Side-chain swaps in a minibinder against a Nocardioides tetratricopeptide repeat protein

The binder covered a mostly helical face of a tetratricopeptide repeat-containing protein from Nocardioides, where aromatic and aliphatic side chains lay among polar and charged ones. Every structure and binding effect described here was a computational prediction, not a measurement.

Target sequence: MALDRARAASSPVALDWDASLLHNIGMVHADAGDHEAALVAFEEALEARMRIGDPARTRVARWMVGWTLRLLGETERARDIQRALKDELDAIGEVDPYVDEELALLGG

Starting binder, 90 residues: MEERIKELKEEIVETLRKMVKSAHPRFREKGEKRVKKLAEADLSPEEWADLAHDVYLDITGVKDLELTEKAIELLEEYEEAAEELEEANS

At the start, the binder's third helix lay against target D16, W17 and R57. The loop after it ran past target H23, N24, M27 and D31, and the fourth helix reached W17, N24 and V28. Binder H24, R26 and F27 covered a patch extending from target M27 to M64 and Y98. A script chose each swap and applied it to the incumbent, the best design up to that point.

The first mutant was Y56L, in the binder's third helix, where the tyrosine rested against target W17. With Y56L, the binder was predicted to grip the target worse. Leucine still touched W17, but probably made a poorer partner for the flat indole than a broad aromatic ring did.

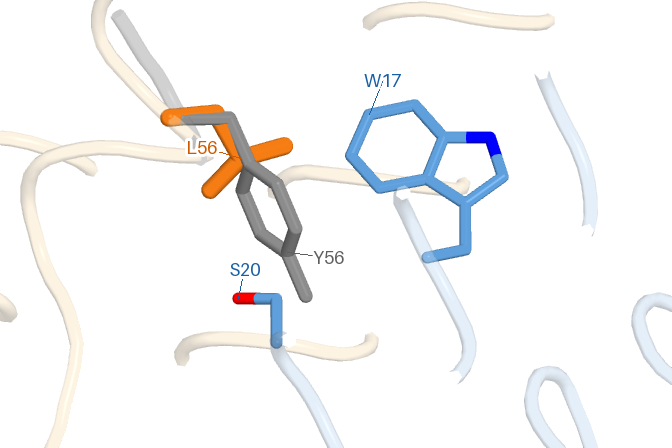
Y56L beside target W17 and S20, with the old side chain in gray, the new one in orange and target residues in blue. Each close-up shows one of several predicted models, with close polar atoms joined by dashes; the text follows the consensus of the predictions, so the two can differ.

L75F changed a fourth-helix leucine that had no consistent contact with the target. Predicted engagement was enhanced when the binder took it on. The phenylalanine lay against target W17, suggesting that the longer aromatic side chain bridged a gap leucine could not. This mutant became the incumbent.

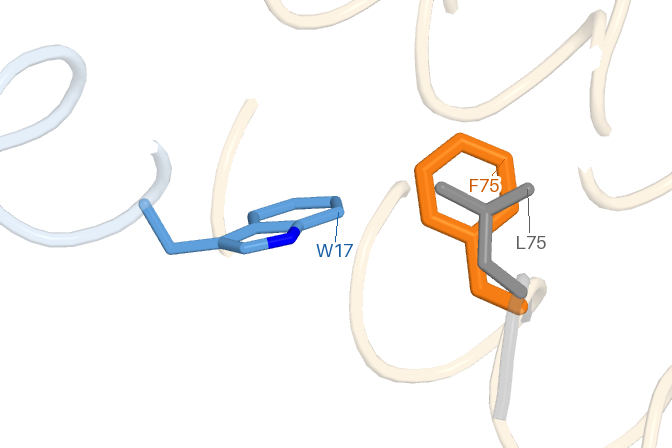
L75F with target W17.

Y56H replaced the binder tyrosine that leaned on target W17. This mutant was expected to bind far less avidly than the incumbent. Histidine kept the contact, but binder L57 came off W17 and other neighbors shifted. Taken with the leucine result, this suggested that position 56 needed both size and aromatic surface, which a small polar ring could not fully supply.

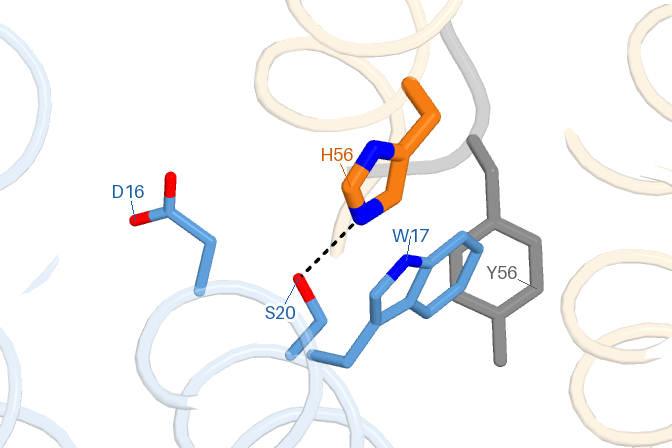
Y56H with target D16, W17 and S20.

Next came T60S, in the loop after the binder's third helix, where threonine sat against target H23. Binding held about steady, per model. Serine hydrogen-bonded to H23 instead, perhaps making up for the lost packing. The incumbent kept its threonine.

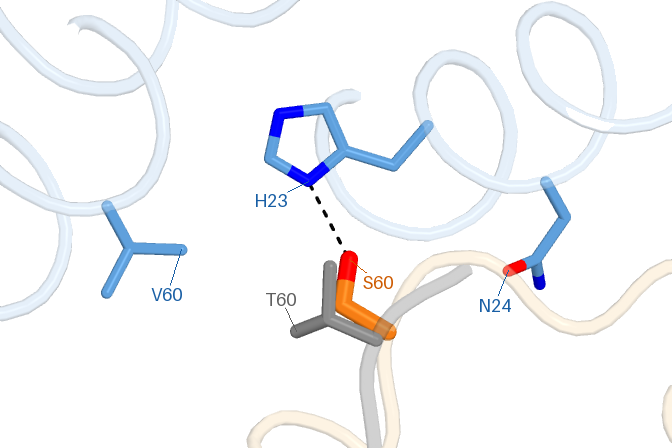
T60S with target H23, N24 and V60.

E76P altered a fourth-helix glutamate with no lasting target contact. With proline there, the modelled grip was far worse. Proline made no steady contact either, but binder L57 lost W17 and contacts around the loop rearranged. Proline cannot donate a backbone hydrogen bond, so it may have distorted the helix right beside binder F75.

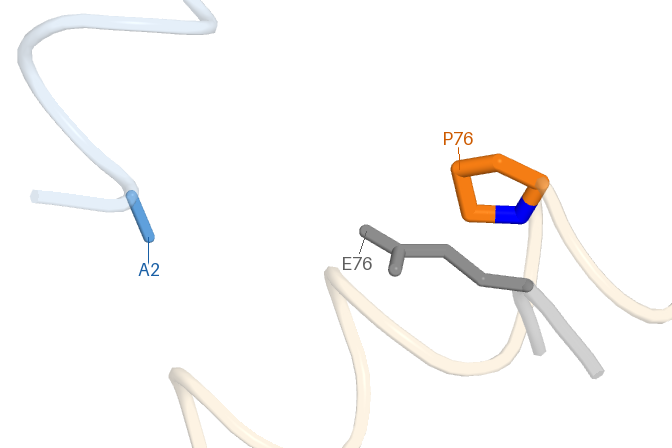
E76P with target A2.

V62H changed a binder loop valine that lay against target N24 and hydrogen-bonded to it through the backbone. The swap was predicted to impair engagement severely. Histidine preserved those interactions and added a hydrogen bond to N24, yet binder L57 slipped off W17 and binder T60 traded its packing on H23 for a hydrogen bond. The larger ring may have changed how the loop sat.

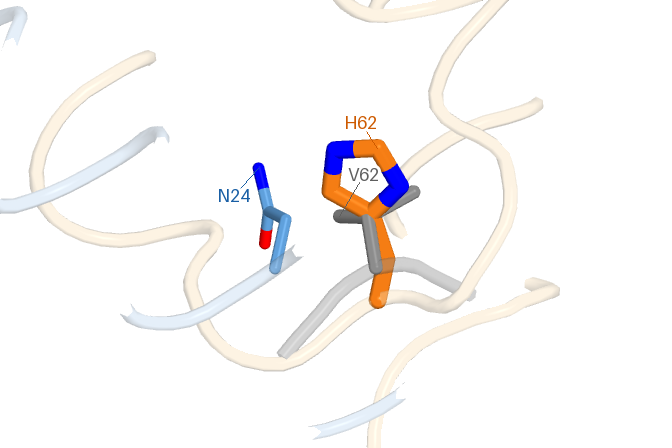
V62H with target N24.

E79Q neutralized a fourth-helix glutamate that lay near the similarly charged target D4. The mutant was computed to bind far less avidly than the incumbent. Glutamine had no steady target contact, and binder L57 no longer met W17. Removing a repulsion would ordinarily help, and the contacts offered no clear explanation for so large a drop.

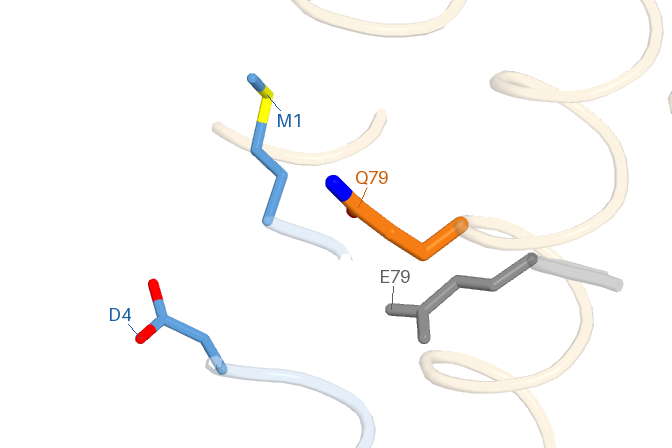
E79Q with target M1 and D4.

L57N was tried in the third helix, where the binder's leucine lay across target D16, W17 and R57. Modelled binding fell sharply. Asparagine stayed against R57 and hydrogen-bonded to target R49, but gave up D16 and W17. A polar amide was probably a poor substitute for leucine's nonpolar cover over these side chains.

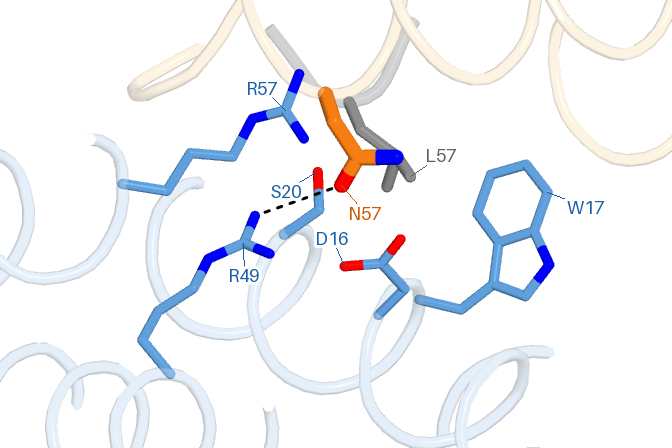
L57N with target D16, W17, S20, R49 and R57.

D58N removed the charge from the neighboring binder aspartate, which formed a salt bridge with target R57. With D58N, the binder gripped the target worse in the prediction. Asparagine only grazed the arginine, and a backbone hydrogen bond between binder D54 and R57 also disappeared. Binder R34 was no longer close to that arginine's like charge, but this relief apparently did not repay the lost ion pair.

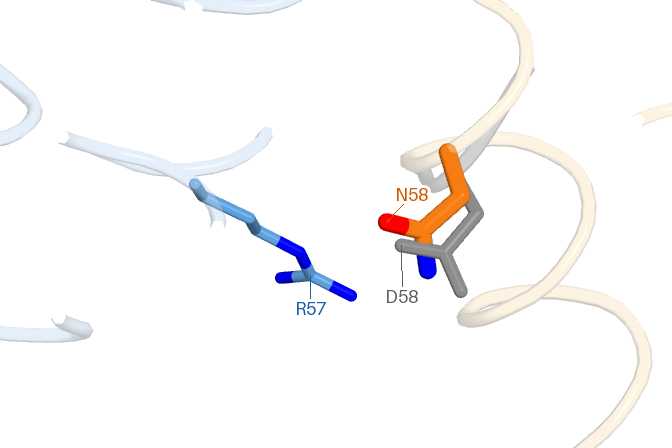
D58N with target R57.

V62Y returned to the binder valine that packed against target N24 and bonded to it through the backbone. Predicted engagement was badly impaired. Tyrosine retained both interactions, while binder L57 again lost W17, and binder Y56 and L65 picked up target S20 and I25. Both rings tried here had fared poorly, which suggested that the position suited a compact side chain.

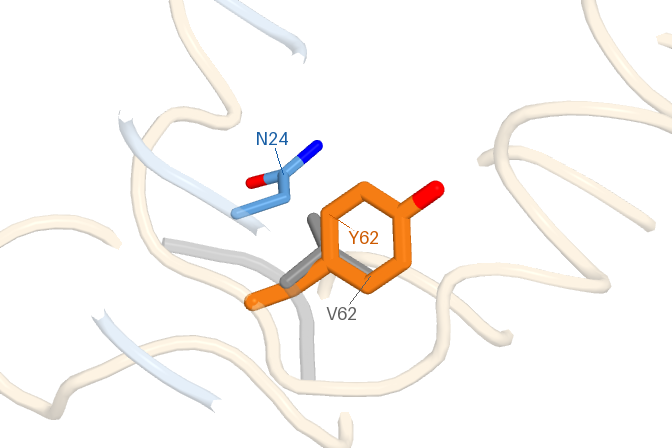
V62Y with target N24.

T60V exchanged the hydroxyl of the binder threonine next to target H23 for a methyl group. The mutant was expected to bind more avidly than the incumbent. Valine kept H23 and also reached the target's own V60, while binder H24 gained target M64 and binder L57 let go of W17. Serine had made little difference here, so the benefit plausibly came from extra nonpolar surface in the same branched shape. T60V joined L75F in the incumbent.

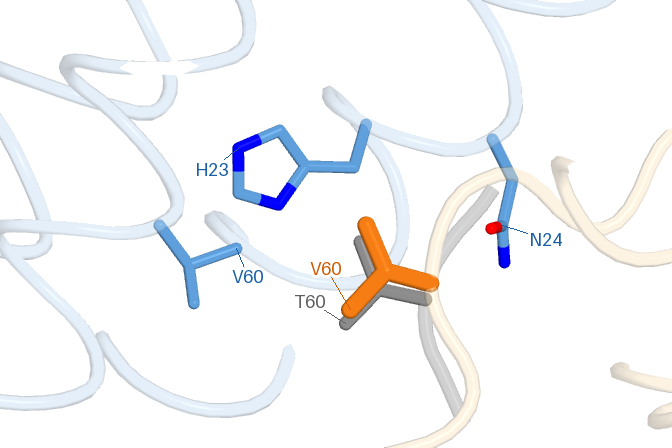
T60V with target H23, N24 and V60.

H53V replaced a third-helix histidine that rested on target W17. Binding stayed about level, per model. Valine also lay against the tryptophan, so this contact did not seem to require a ring. The incumbent was unchanged.

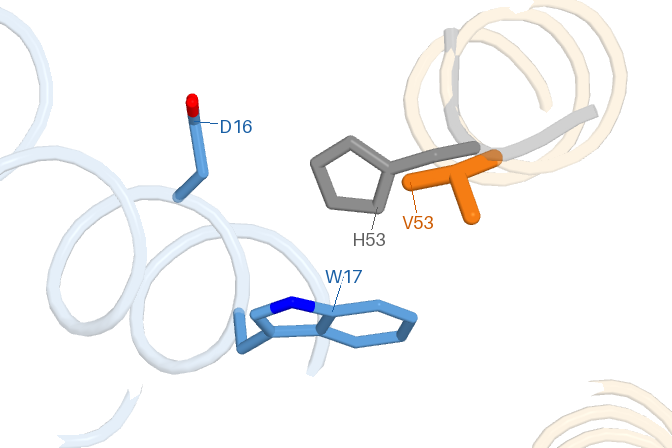
H53V with target D16 and W17.

T68Y enlarged a fourth-helix threonine that only brushed target N24. With tyrosine there, the predicted grip was worse. The ring touched target A2, W17, S20 and L21 and hydrogen-bonded to the backbone of W17. Despite that broader footprint, its bulk may have kept the helices from settling comfortably together.

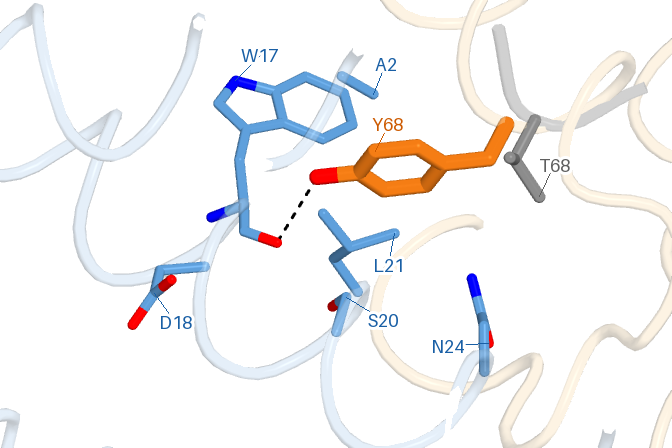
T68Y with target A2, W17, D18, S20, L21 and N24.

H53Y put a larger ring in place of the binder histidine on target W17. Engagement was predicted to suffer. Tyrosine spread over target V13, D16 and W17 and hydrogen-bonded to the V13 backbone, while binder E69 picked up target M1. The added contacts did not account for the decline, though valine's neutral result fitted a site that tolerated smaller side chains more readily than larger ones.

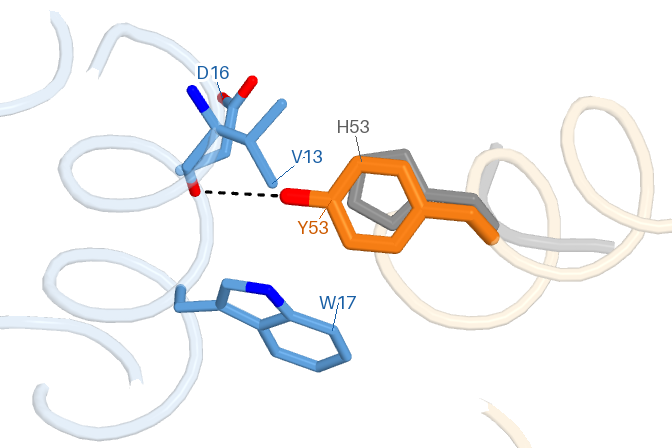
H53Y with target V13, D16 and W17.

T68A shortened the binder threonine that skimmed target N24. This mutant was computed to bind more avidly than the incumbent. Alanine made only glancing contact with target L21 and N24, so the gain probably came from reduced crowding or from alanine's preference for helices. The swap was carried forward with L75F and T60V.

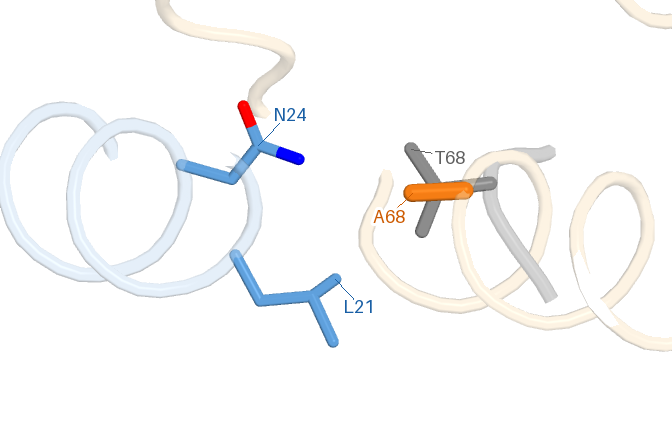
T68A with target L21 and N24.

F75E was tried at the binder phenylalanine that lay against target W17. Modelled binding dropped. Glutamate still reached the tryptophan, and binder H53 switched from packing on D16 to hydrogen-bonding with it. A flexible, charged side chain was likely a poorer cover for the indole than a phenyl ring.

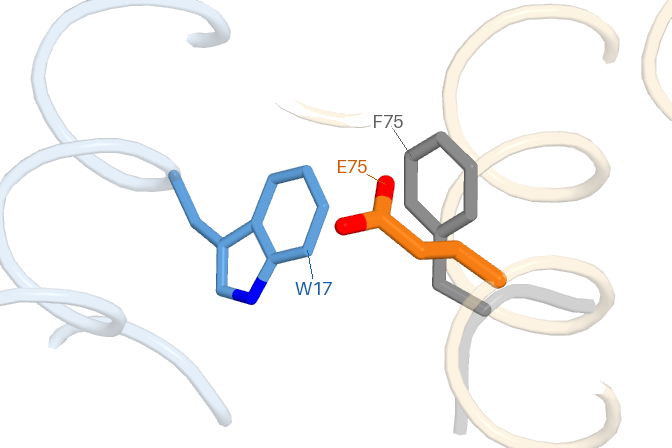
F75E with target W17.

A68V added branching to the binder alanine that lightly touched target L21 and N24. With valine, the binder was predicted to grip worse. The new side chain grazed only N24, and binder H53 lost its packing on D16. Valine resembles threonine in shape, so size or branching, more than the hydroxyl, seemed to have been the drawback at position 68.

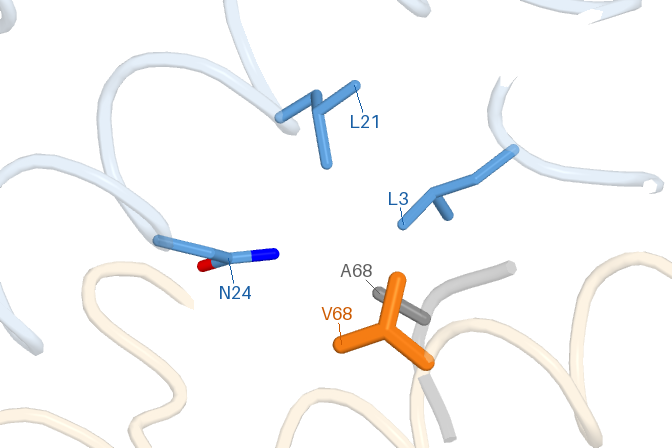
A68V with target L3, L21 and N24.

L57S shrank the binder leucine, which in this incumbent lay against target D16 and R57. Engagement was expected to be impaired. Serine hydrogen-bonded to D16 and still touched R57, and binder Y56 gained target S20. As with asparagine, a new hydrogen bond apparently could not replace leucine's nonpolar bulk.

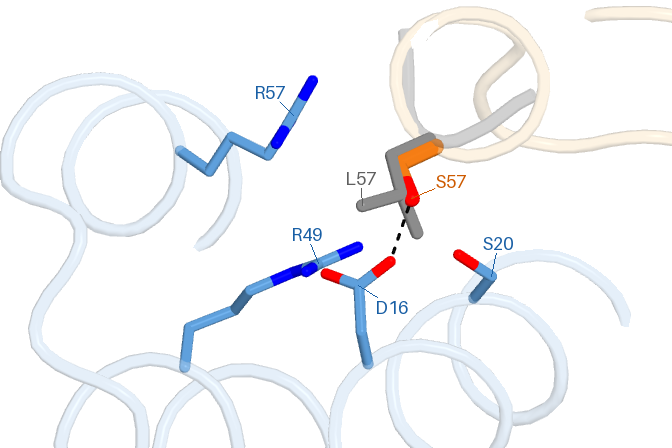
L57S with target D16, S20, R49 and R57.

G61N gave a side chain to the binder loop glycine whose backbone hydrogen-bonded to target N24. The mutant was predicted to bind far less avidly than the incumbent. Asparagine kept that bond, added one to H23 and touched target M27 and M64, but binder H24 lost M64 and binder V62 stopped packing on N24. The side chain probably intruded on its neighbors or disturbed a turn that suited glycine.

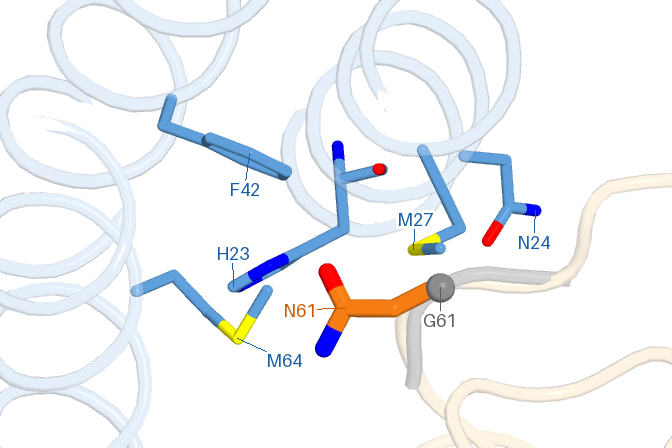
G61N with target H23, N24, M27, F42 and M64.

The best design overall carried L75F, T60V and T68A. It was predicted to bind far better than the starting design, with a confidently modelled interface.

Final binder: MEERIKELKEEIVETLRKMVKSAHPRFREKGEKRVKKLAEADLSPEEWADLAHDVYLDIVGVKDLELAEKAIELFEEYEEAAEELEEANS

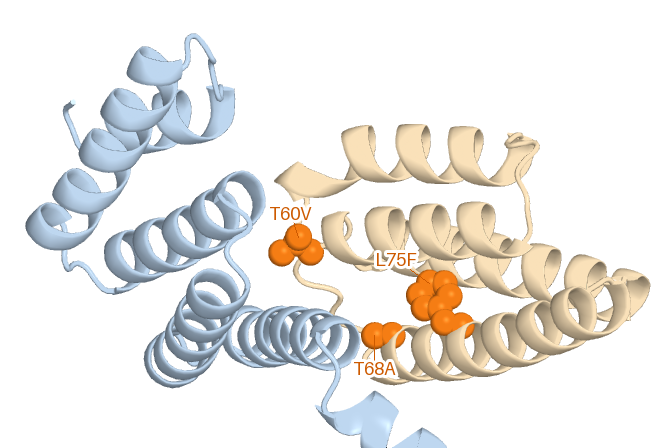
The final complex, with the target in pale blue, the binder in pale orange and side chains that differ from the start as orange spheres.

Around target W17, the predictions favored large, uncharged aromatic rings at binder positions 56 and 75, flanked by I72 and a modest side chain, histidine or valine, at 53. Next to them, target R57 was best served by a nonpolar leucine at binder 57 and a negative charge at 58, with binder D54 supplying another salt bridge. Along target H23 and N24, the preferred loop had valine at 60, glycine at 61 and a compact valine at 62, the last two bonding to N24 through the backbone. Alanine was favored at binder 68, near target L21.

Other contacts were never tested by a swap. In the final model, binder H24, R26 and F27 covered target M27, V60, W63, M64, W67 and Y98, binder L65 lay on N24 and V28, and binder R26 and K63 formed salt bridges with target D96 and D31.

The predictions argued against added bulk at binder 53, 61, 62 and 68, polar replacements at 57 and 75, proline at 76, and swapping the acids at 58 and 79 for their amides. Extra hydrogen bonds repeatedly failed to improve predicted binding, and this surface favored well-fitted nonpolar side chains and an undisturbed loop.